# A nanobody against a mixed surface of charges and rings

How does one small protein complement a surface where acids, bases, methionines and aromatic rings all lie close together? Charged groups need partners or water, while greasy ones tend to favor burial, so a side chain that suits one neighbor can disturb the next. That was the problem posed by a zinc ribbon domain-containing protein from Pseudomonadota. Every structure and binding effect here was inferred by computation rather than observed.

The target sequence: MTMRTKYPMTCSCGHKGAIKMSENDQPFSKMYESYSLENLNGGSYRVDDFAKWPGVFEALKPTCPKCGTRLTPQNFDQKNA

The starting nanobody: QVQLQESGGGLVQPGGSLRLSCAASGSISNIARSGWYRQTPGNQRELVATIQKYDEIEYADSLKGRFTISRENAENTVYLQMNSLKPEDTAIYYCKYRLFSGDEPRPRYWGQGTQVTVSS

Here is the predicted structure of the unmutated complex.
Amino acid sequence: MTMRTKYPMTCSCGHKGAIKMSENDQPFSKMYESYSLENLNGGSYRVDDFAKWPGVFEALKPTCPKCGTRLTPQNFDQKNA
Amino acid sequence: QVQLQESGGGLVQPGGSLRLSCAASGSISNIARSGWYRQTPGNQRELVATIQKYDEIEYADSLKGRFTISRENAENTVYLQMNSLKPEDTAIYYCKYRLFSGDEPRPRYWGQGTQVTVSS
């Protein structure tokens, strides 16, 4: 069983996409997180632990498909991060 | 640190209703997703419902229409309204908060659980 979390992002050009994360939601099972992209170009990333944003962004290299700009945590719609 | 506390569980007759609440013991910011799970002895925790900051809501298919998840924007409190309860809904119900930032030492929290018993 997995819990899916969506982290919406907006490029400076206005294009909208997201980072998506799936995690093991059983408290006593082996920890993992798996990251992928929605409406953005880039990779995917899996780690058997809690990931940190610098590592996630280095692995995913999220890129706007409209203007080619590399996205960063400043592009998150939720600004309390 | 921060602890999650469920409330509103108990014993109820079939067809009855309960409203579960989940509140944090301290200040929490950057919540990305909250959810309710349930567990019976010998089984893994089953997803019941989740809600994200932008009100994306997901329910387990078998519970759709009977259970409603909601959130109080100002207090980071999440609720589960359970209607038309059946004996098979008997379980321990847990809330879970997933924080937005992966930089937190503990990016997710589980509650302690509240027992719901539907007795015929």
């Amino acid at each position: 069983m997995t819990m899916r979390t969506k982290y919406p992002m907006t490029c400076s050009c206005g294009h909208k996409g997201a980072i998506k994360m799936s995690e093991n939601d059983q408290p006593f099972s082996k920890m993992y997180e798996s990251y992928s992209l929605e409406n953005l170009n880039g990779g995917s990333y899996r780690v058997d632990d809690f990931a940190k944003w610098p590592g996630v962004f280095e692995a995913l290299k999220p890129t706007c498909p409209k203007c080619g700009t590399r996205l960063t945590p400043q592009n998150f719609d939720q600004k309390n991060a | 640190q921060v602890q999650l506390q469920e409330s509103g569980g108990g014993l109820v007759q079939p067809g009855g209703s309960l409203r579960l609440s989940c509140a944090a013991s301290g200040s929490i910011s950057n919540i990305a997703r909250s959810g309710w799970y349930r567990q019976t002895p010998g089984n893994q925790r089953e997803l019941v419902a989740t809600i994200q900051k932008y009100d994306e809501i997901e329910y387990a298919d078998s519970l759709k229409g009977r259970f409603t998840i909601s959130r109080e924007n100002a207090e980071n409190t999440v609720y589960l309204q359970m209607n038309s309860l059946k004996p098979e809904d008997t379980a321990i119900y847990y809330c879970k908060y997933r924080l937005f930032s992966g930089d937190e030492p503990r990016p997710r929290y589980w509650g302690q659980g509240t027992q719901v018993t539907v007795s015929s």

Numbering ran sequentially along each chain, without an antibody scheme. Each mutant was made from the template, meaning the best design up to that point.

## The CDR3 tip and CDR1

Let us begin with D to T at position 103, in CDR3, where the aspartate grazed target K52, W53 and P54. The mutant was a poorer predicted binder, and the template stood. It could not be placed reliably on the target, so lost attraction to the lysine was only a guess.

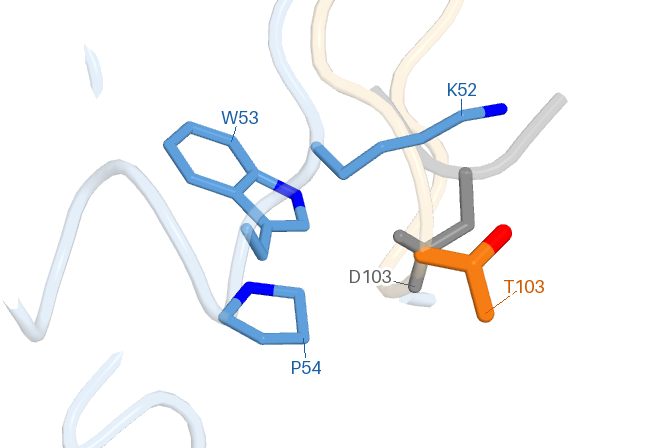
D to T at position 103, overlaid on the template's pose, with the old side chain gray, the new one orange and target K52, W53 and P54 blue. In every panel, a dashed line is a polar contact in that particular model; the text goes by what most predictions agree on, which may be fewer bonds.

Next came R to A at position 33, in CDR1. The arginine lay against target M3 and R4 and hydrogen-bonded to the R4 backbone. This mutant was predicted to bind much more tightly, and it became the template. Alanine met target M3 and T5, binder A32 reached target Y7, and binder L47 and T50 settled against target M3. Removing a long, positive side chain beside a target arginine probably let the surfaces close together.

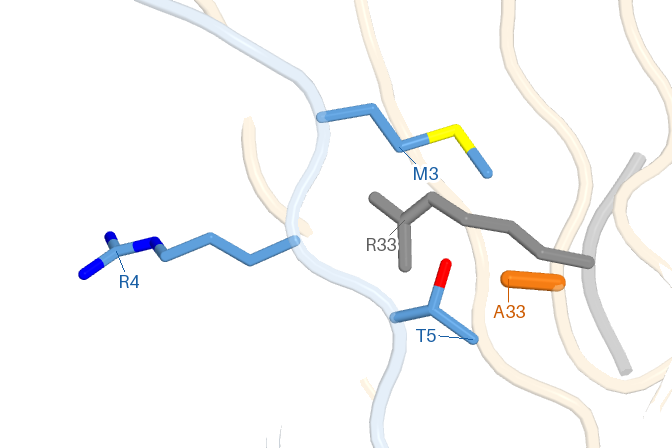
R to A at position 33, beside target M3, R4 and T5.

With alanine carried forward, consider N to F at position 30, where the CDR1 asparagine hydrogen-bonded to the backbone of target A81. The result was a far poorer predicted binder, which was set aside. The ring rested on that alanine without the hydrogen bond, and binder K53 lost target Q78. A bulky hydrophobe may have suited the exposed chain end badly.

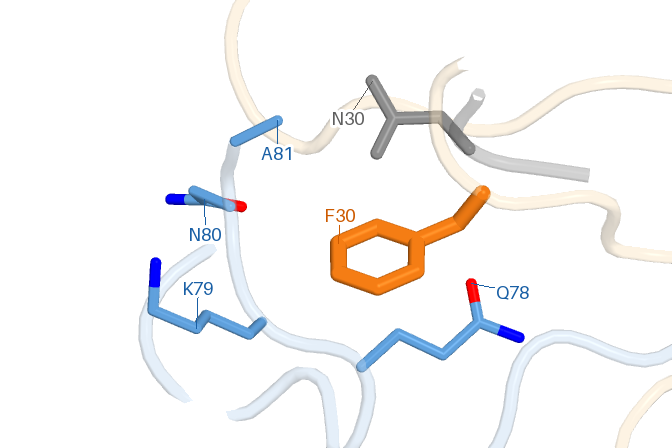
N to F at position 30, near target Q78, K79, N80 and A81.

## CDR3 beside the target's aromatic residues

Back in CDR3, S to M at position 101 replaced a serine that only brushed target W53. Predicted binding was essentially unchanged, and the template kept serine. Methionine spread across target Y35, A51, K52 and W53, but the cost of ordering a flexible side chain perhaps cancelled the added burial.

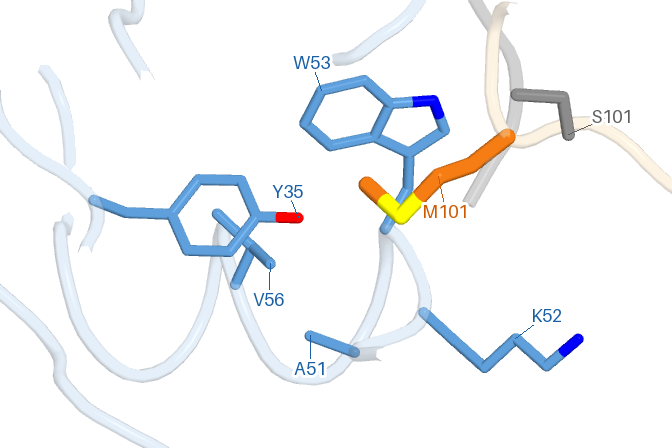
S to M at position 101, among target Y35, A51, K52, W53 and V56.

What about R to F at position 108? This CDR3 arginine formed a salt bridge with target E23, hydrogen-bonded to the backbone of target N24, and leaned on target M31 and F50. The mutant was predicted to bind much more weakly and was dropped. Phenylalanine touched target D25 and F50, but a ring presumably could not make up for the missing charge and hydrogen bond.

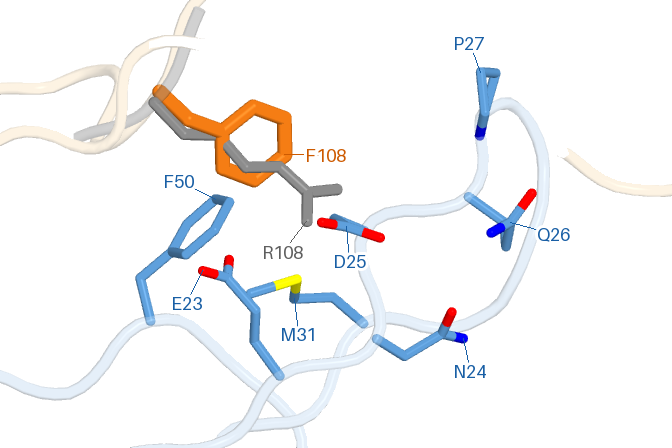
R to F at position 108, with target E23, N24, D25, M31 and F50.

## Around the target's N-terminus

The mutation S to P at position 34 altered a CDR1 serine in light contact with target M3. It gave a much poorer predicted binder, so serine stayed. No dependable pose emerged to explain this, although proline lacks a backbone amide hydrogen and might have distorted the nanobody itself.

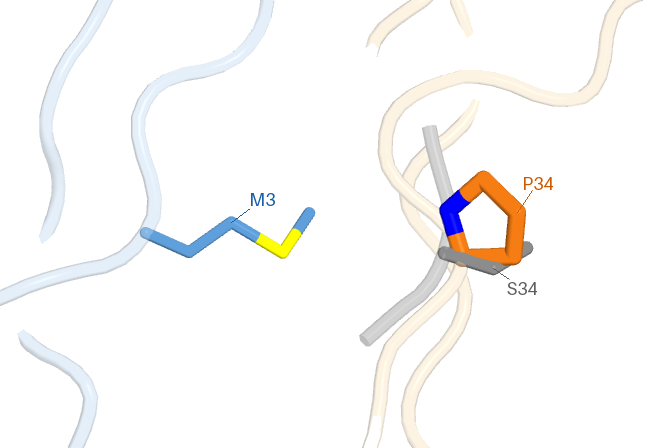
S to P at position 34, overlaid on the template's pose near target M3.

In CDR2, E to L at position 58 replaced a glutamate that formed a salt bridge with target R4. This mutant was predicted to bind far more weakly and went no further. Leucine merely skimmed target M1 and R4, while binder A32 lost target Y7 and binder Y37 lost target D25. Removing the charge pair may have loosened the wider fit.

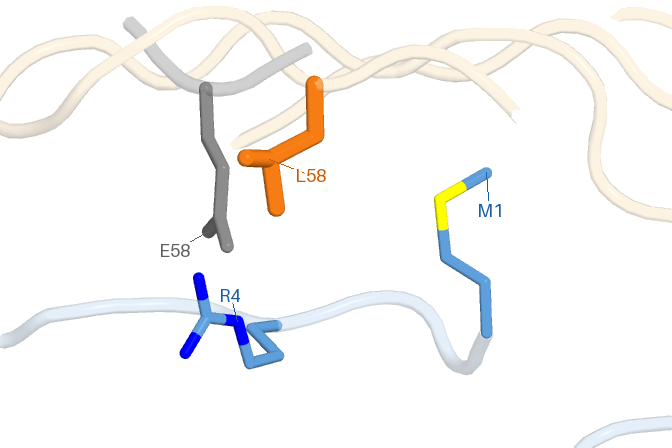
E to L at position 58, beside target M1 and R4.

Then came K to R at position 96, at the base of CDR3. The lysine lay against target M3 and formed salt bridges with target E23 and D25. Arginine made a poorer predicted binder, and lysine was retained. Of those partners only E23 remained, and binder R108 lost target N24 and F50. The charge was the same, so the broader head group was the likely difficulty.

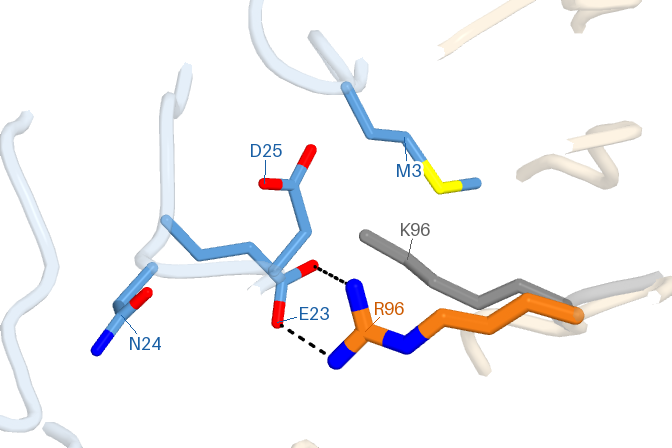
K to R at position 96, with target M3, E23, N24 and D25.

## The rim of the interface

Now take S to T at position 29, a CDR1 site that just grazed target A81. The mutant was a better predicted binder and took over as the template, carrying alanine 33 along. Threonine touched A81 just as lightly, and binder R98 lost target T5, so the contacts did not explain the gain. The branched side chain may have steadied the loop.

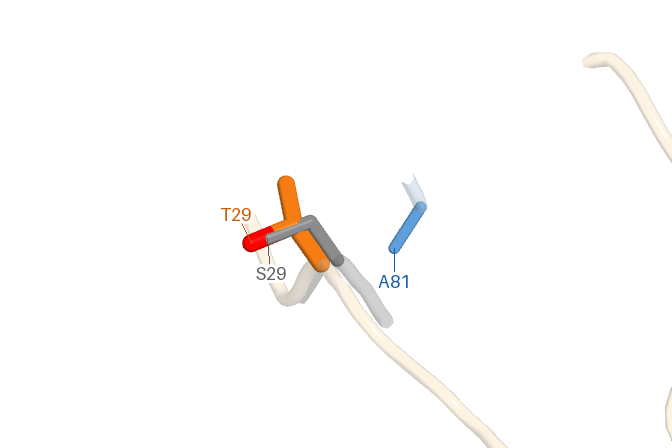
S to T at position 29, near target A81.

The mutation R to N at position 106 changed a CDR3 arginine with no persistent target partner. This design was predicted to bind more weakly and was not kept. Asparagine reached target W53, and binder G102 and D103 hydrogen-bonded to target N80. However, binder Y54 lost its bond to the backbone of target D77, and binder P107 left target F50, apparently an unfavorable exchange.

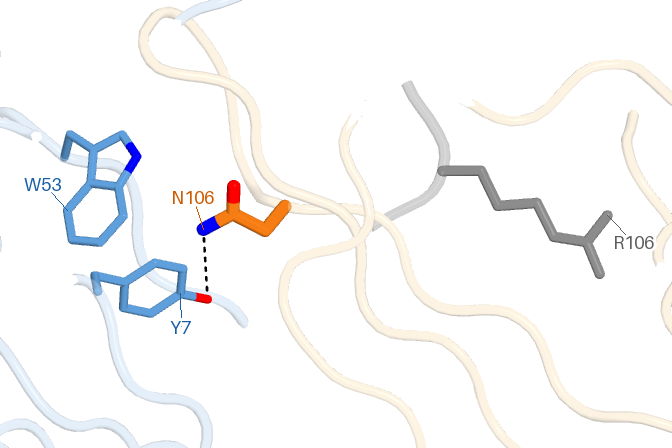
R to N at position 106, with the template overlaid on the mutant's pose near target Y7 and W53.

With E to D at position 58, we returned to the CDR2 glutamate, which in this template only brushed target R4. A poorer predicted binder resulted, leaving glutamate in place. Aspartate made no lasting target contact. Together with the leucine mutant, this suggested that both reach and charge mattered.

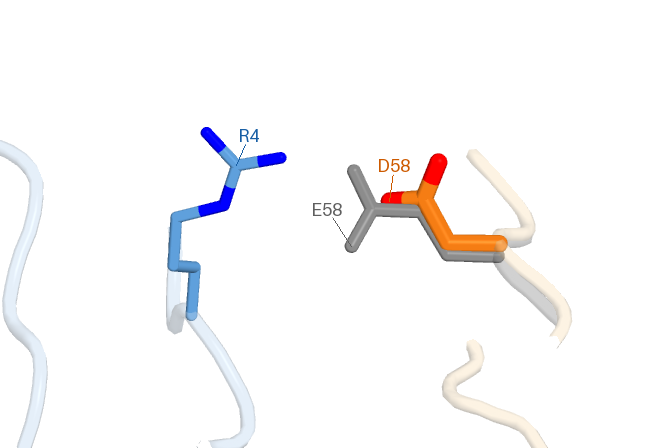
E to D at position 58, beside target R4.

For D to Y at position 103, the starting point was an aspartate lightly touching target K52. The mutant was predicted to bind more weakly, and the template held. Tyrosine only skimmed target W53 and P54, while binder F100 lost target W53. Both replacements here removed a negative charge, which may have helped near the target lysine or shaped the loop.

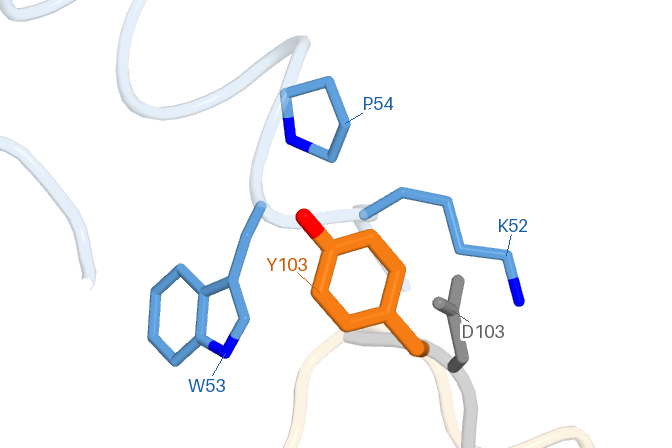
D to Y at position 103, with target K52, W53 and P54.

## The aromatic patch and the target's C-terminal tail

Consider F to Y at position 100, where the CDR3 ring nestled among target Y7, W53, F76 and Q78. That added hydroxyl produced a far poorer predicted binder, which was discarded. Tyrosine kept target Y7 and Q78 and reached N80, but lost W53 and F76, and binder Y54 let go of target D77. A polar tip probably fitted poorly among the rings.

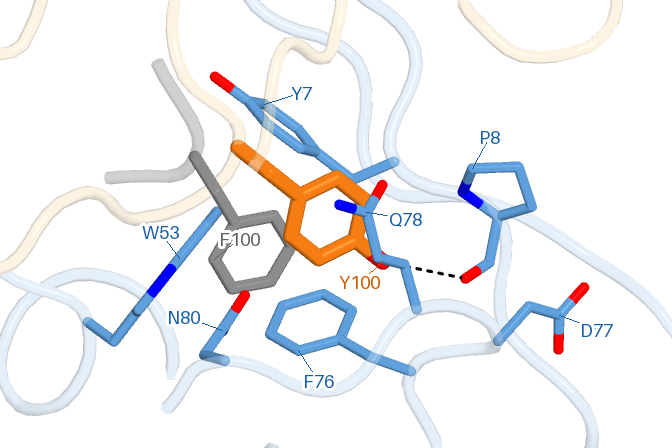
F to Y at position 100, among target Y7, W53, F76, Q78 and N80.

In CDR1, I to M at position 31 replaced an isoleucine that scarcely met target Q78. The mutant was predicted to bind more weakly, so isoleucine remained. The methionine's backbone hydrogen-bonded to Q78, but binder Y54 lost its bonds to the backbone of target D77 and Q78. The target's tail seemed to have been drawn toward CDR1 at the expense of CDR2.

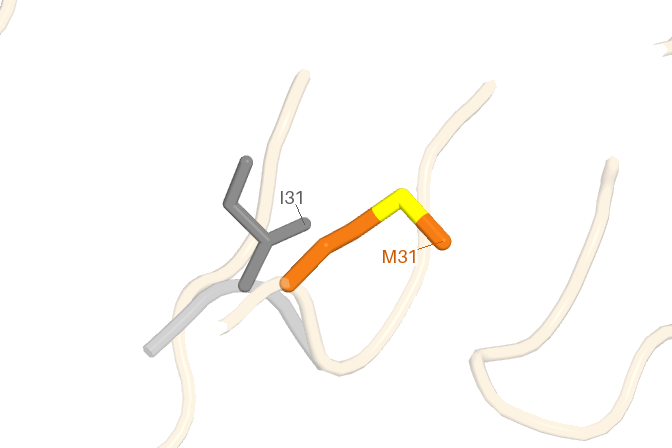
I to M at position 31, with no target residue near enough to be drawn.

Next was P to K at position 107, a CDR3 proline resting on target F50. This made a poorer predicted binder and was not carried forward. Lysine still met F50, but binder W110 lost target P27. Proline's rigidity may have helped position the end of the loop and the framework beyond it.

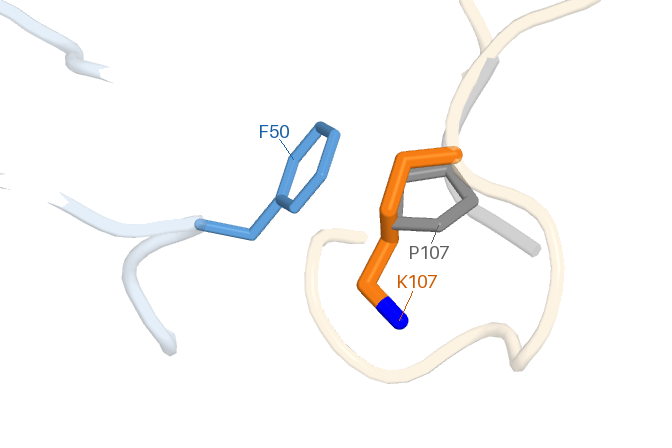
P to K at position 107, against target F50.

The mutation N to S at position 30 revisited the CDR1 asparagine, which now lay against target A81. The mutant was predicted to bind much more weakly, and asparagine stayed. Serine hydrogen-bonded to target Q78 instead, and binder P105 gained contacts around target W53, but binder Q52 lost target T5 and binder Y54 lost its bond to target D77. Since both larger and smaller replacements fared badly, asparagine's particular size and polarity seemed to matter.

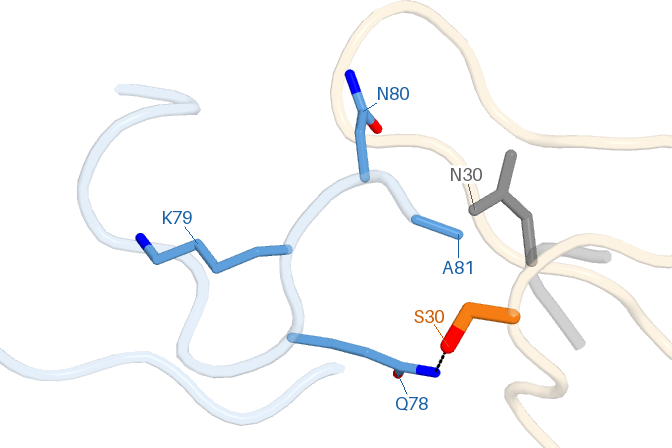
N to S at position 30, near target Q78, K79, N80 and A81.

## The acidic patch and the N-terminal strand

What of K to N at position 96, where lysine still touched target M3 and paired with target E23 and D25? It yielded a much poorer predicted binder, and the template was unchanged. Asparagine only grazed M3, the salt bridges vanished, and the pose shifted, separating binder A32, L47 and T50 from target Y7 or M3. Alongside the arginine result, this pointed to a need for a long, slender, positive side chain.

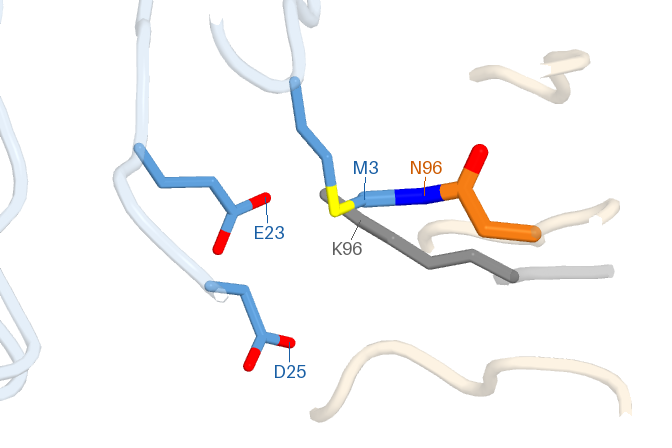
K to N at position 96, with target M3, E23 and D25.

In CDR2, Q to L at position 52 replaced a glutamine that hydrogen-bonded to the backbone of target R4 and K6 and lay along T5 and K6. The mutant was predicted to bind more weakly and was set aside. Leucine made only glancing contact with that stretch, probably because exposed backbone favored an amide able to donate and accept hydrogen bonds.

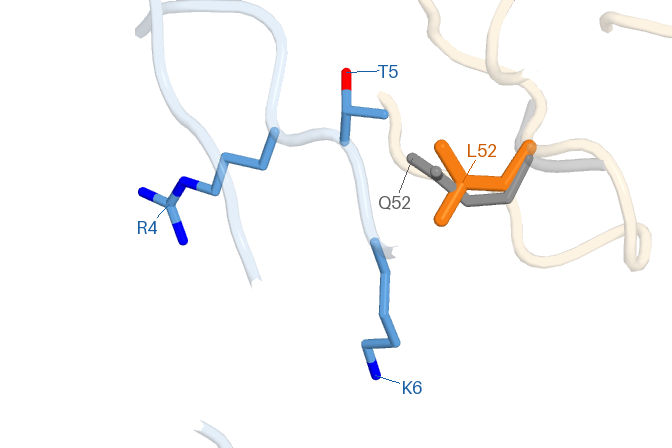
Q to L at position 52, alongside target R4, T5 and K6.

## The interface as a whole

The best design combined R to A at position 33 with S to T at position 29. It was predicted to bind far more tightly than the starting nanobody, and its interface was modelled with confidence.

Its sequence: QVQLQESGGGLVQPGGSLRLSCAASGSITNIAASGWYRQTPGNQRELVATIQKYDEIEYADSLKGRFTISRENAENTVYLQMNSLKPEDTAIYYCKYRLFSGDEPRPRYWGQGTQVTVSS

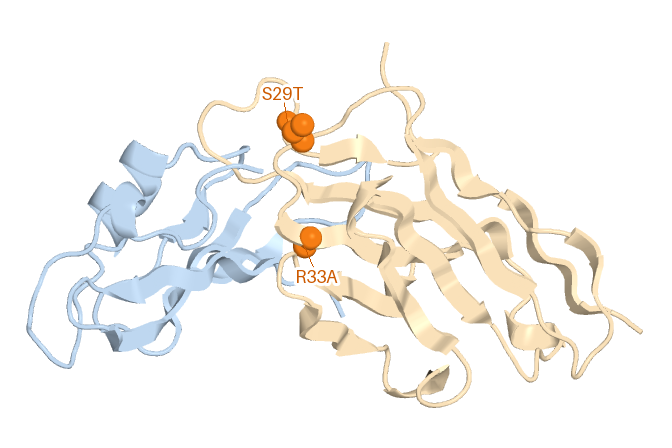
The whole final complex, with the target pale blue, the binder pale orange and the side chains changed from the start as orange spheres.

So what did this target want? The predictions favored positive side chains facing its acids: binder K96 against target E23 and D25, and binder R108 against target E23. Binder R98 also paired with target E23 and E33, though it was never varied. For the aromatic patch of target Y7, W53 and F76, they favored phenylalanine at binder position 100, with proline at 107 against target F50.

Along the target's N-terminal stretch, the predictions preferred a small side chain at binder position 33, a hydrogen-bonding amide at 52 and a long acid at 58. Near its tail, they preferred threonine at 29, asparagine at 30 and isoleucine at 31, with binder Y54 holding the target backbone.

They disfavored proline at binder position 34, a hydroxyl on the ring at 100, the tested replacements of charged residues at 103 and 106, and hydrophobes in place of polar partners. Extra contacts at the rim brought no predicted benefit when established ones were lost in exchange.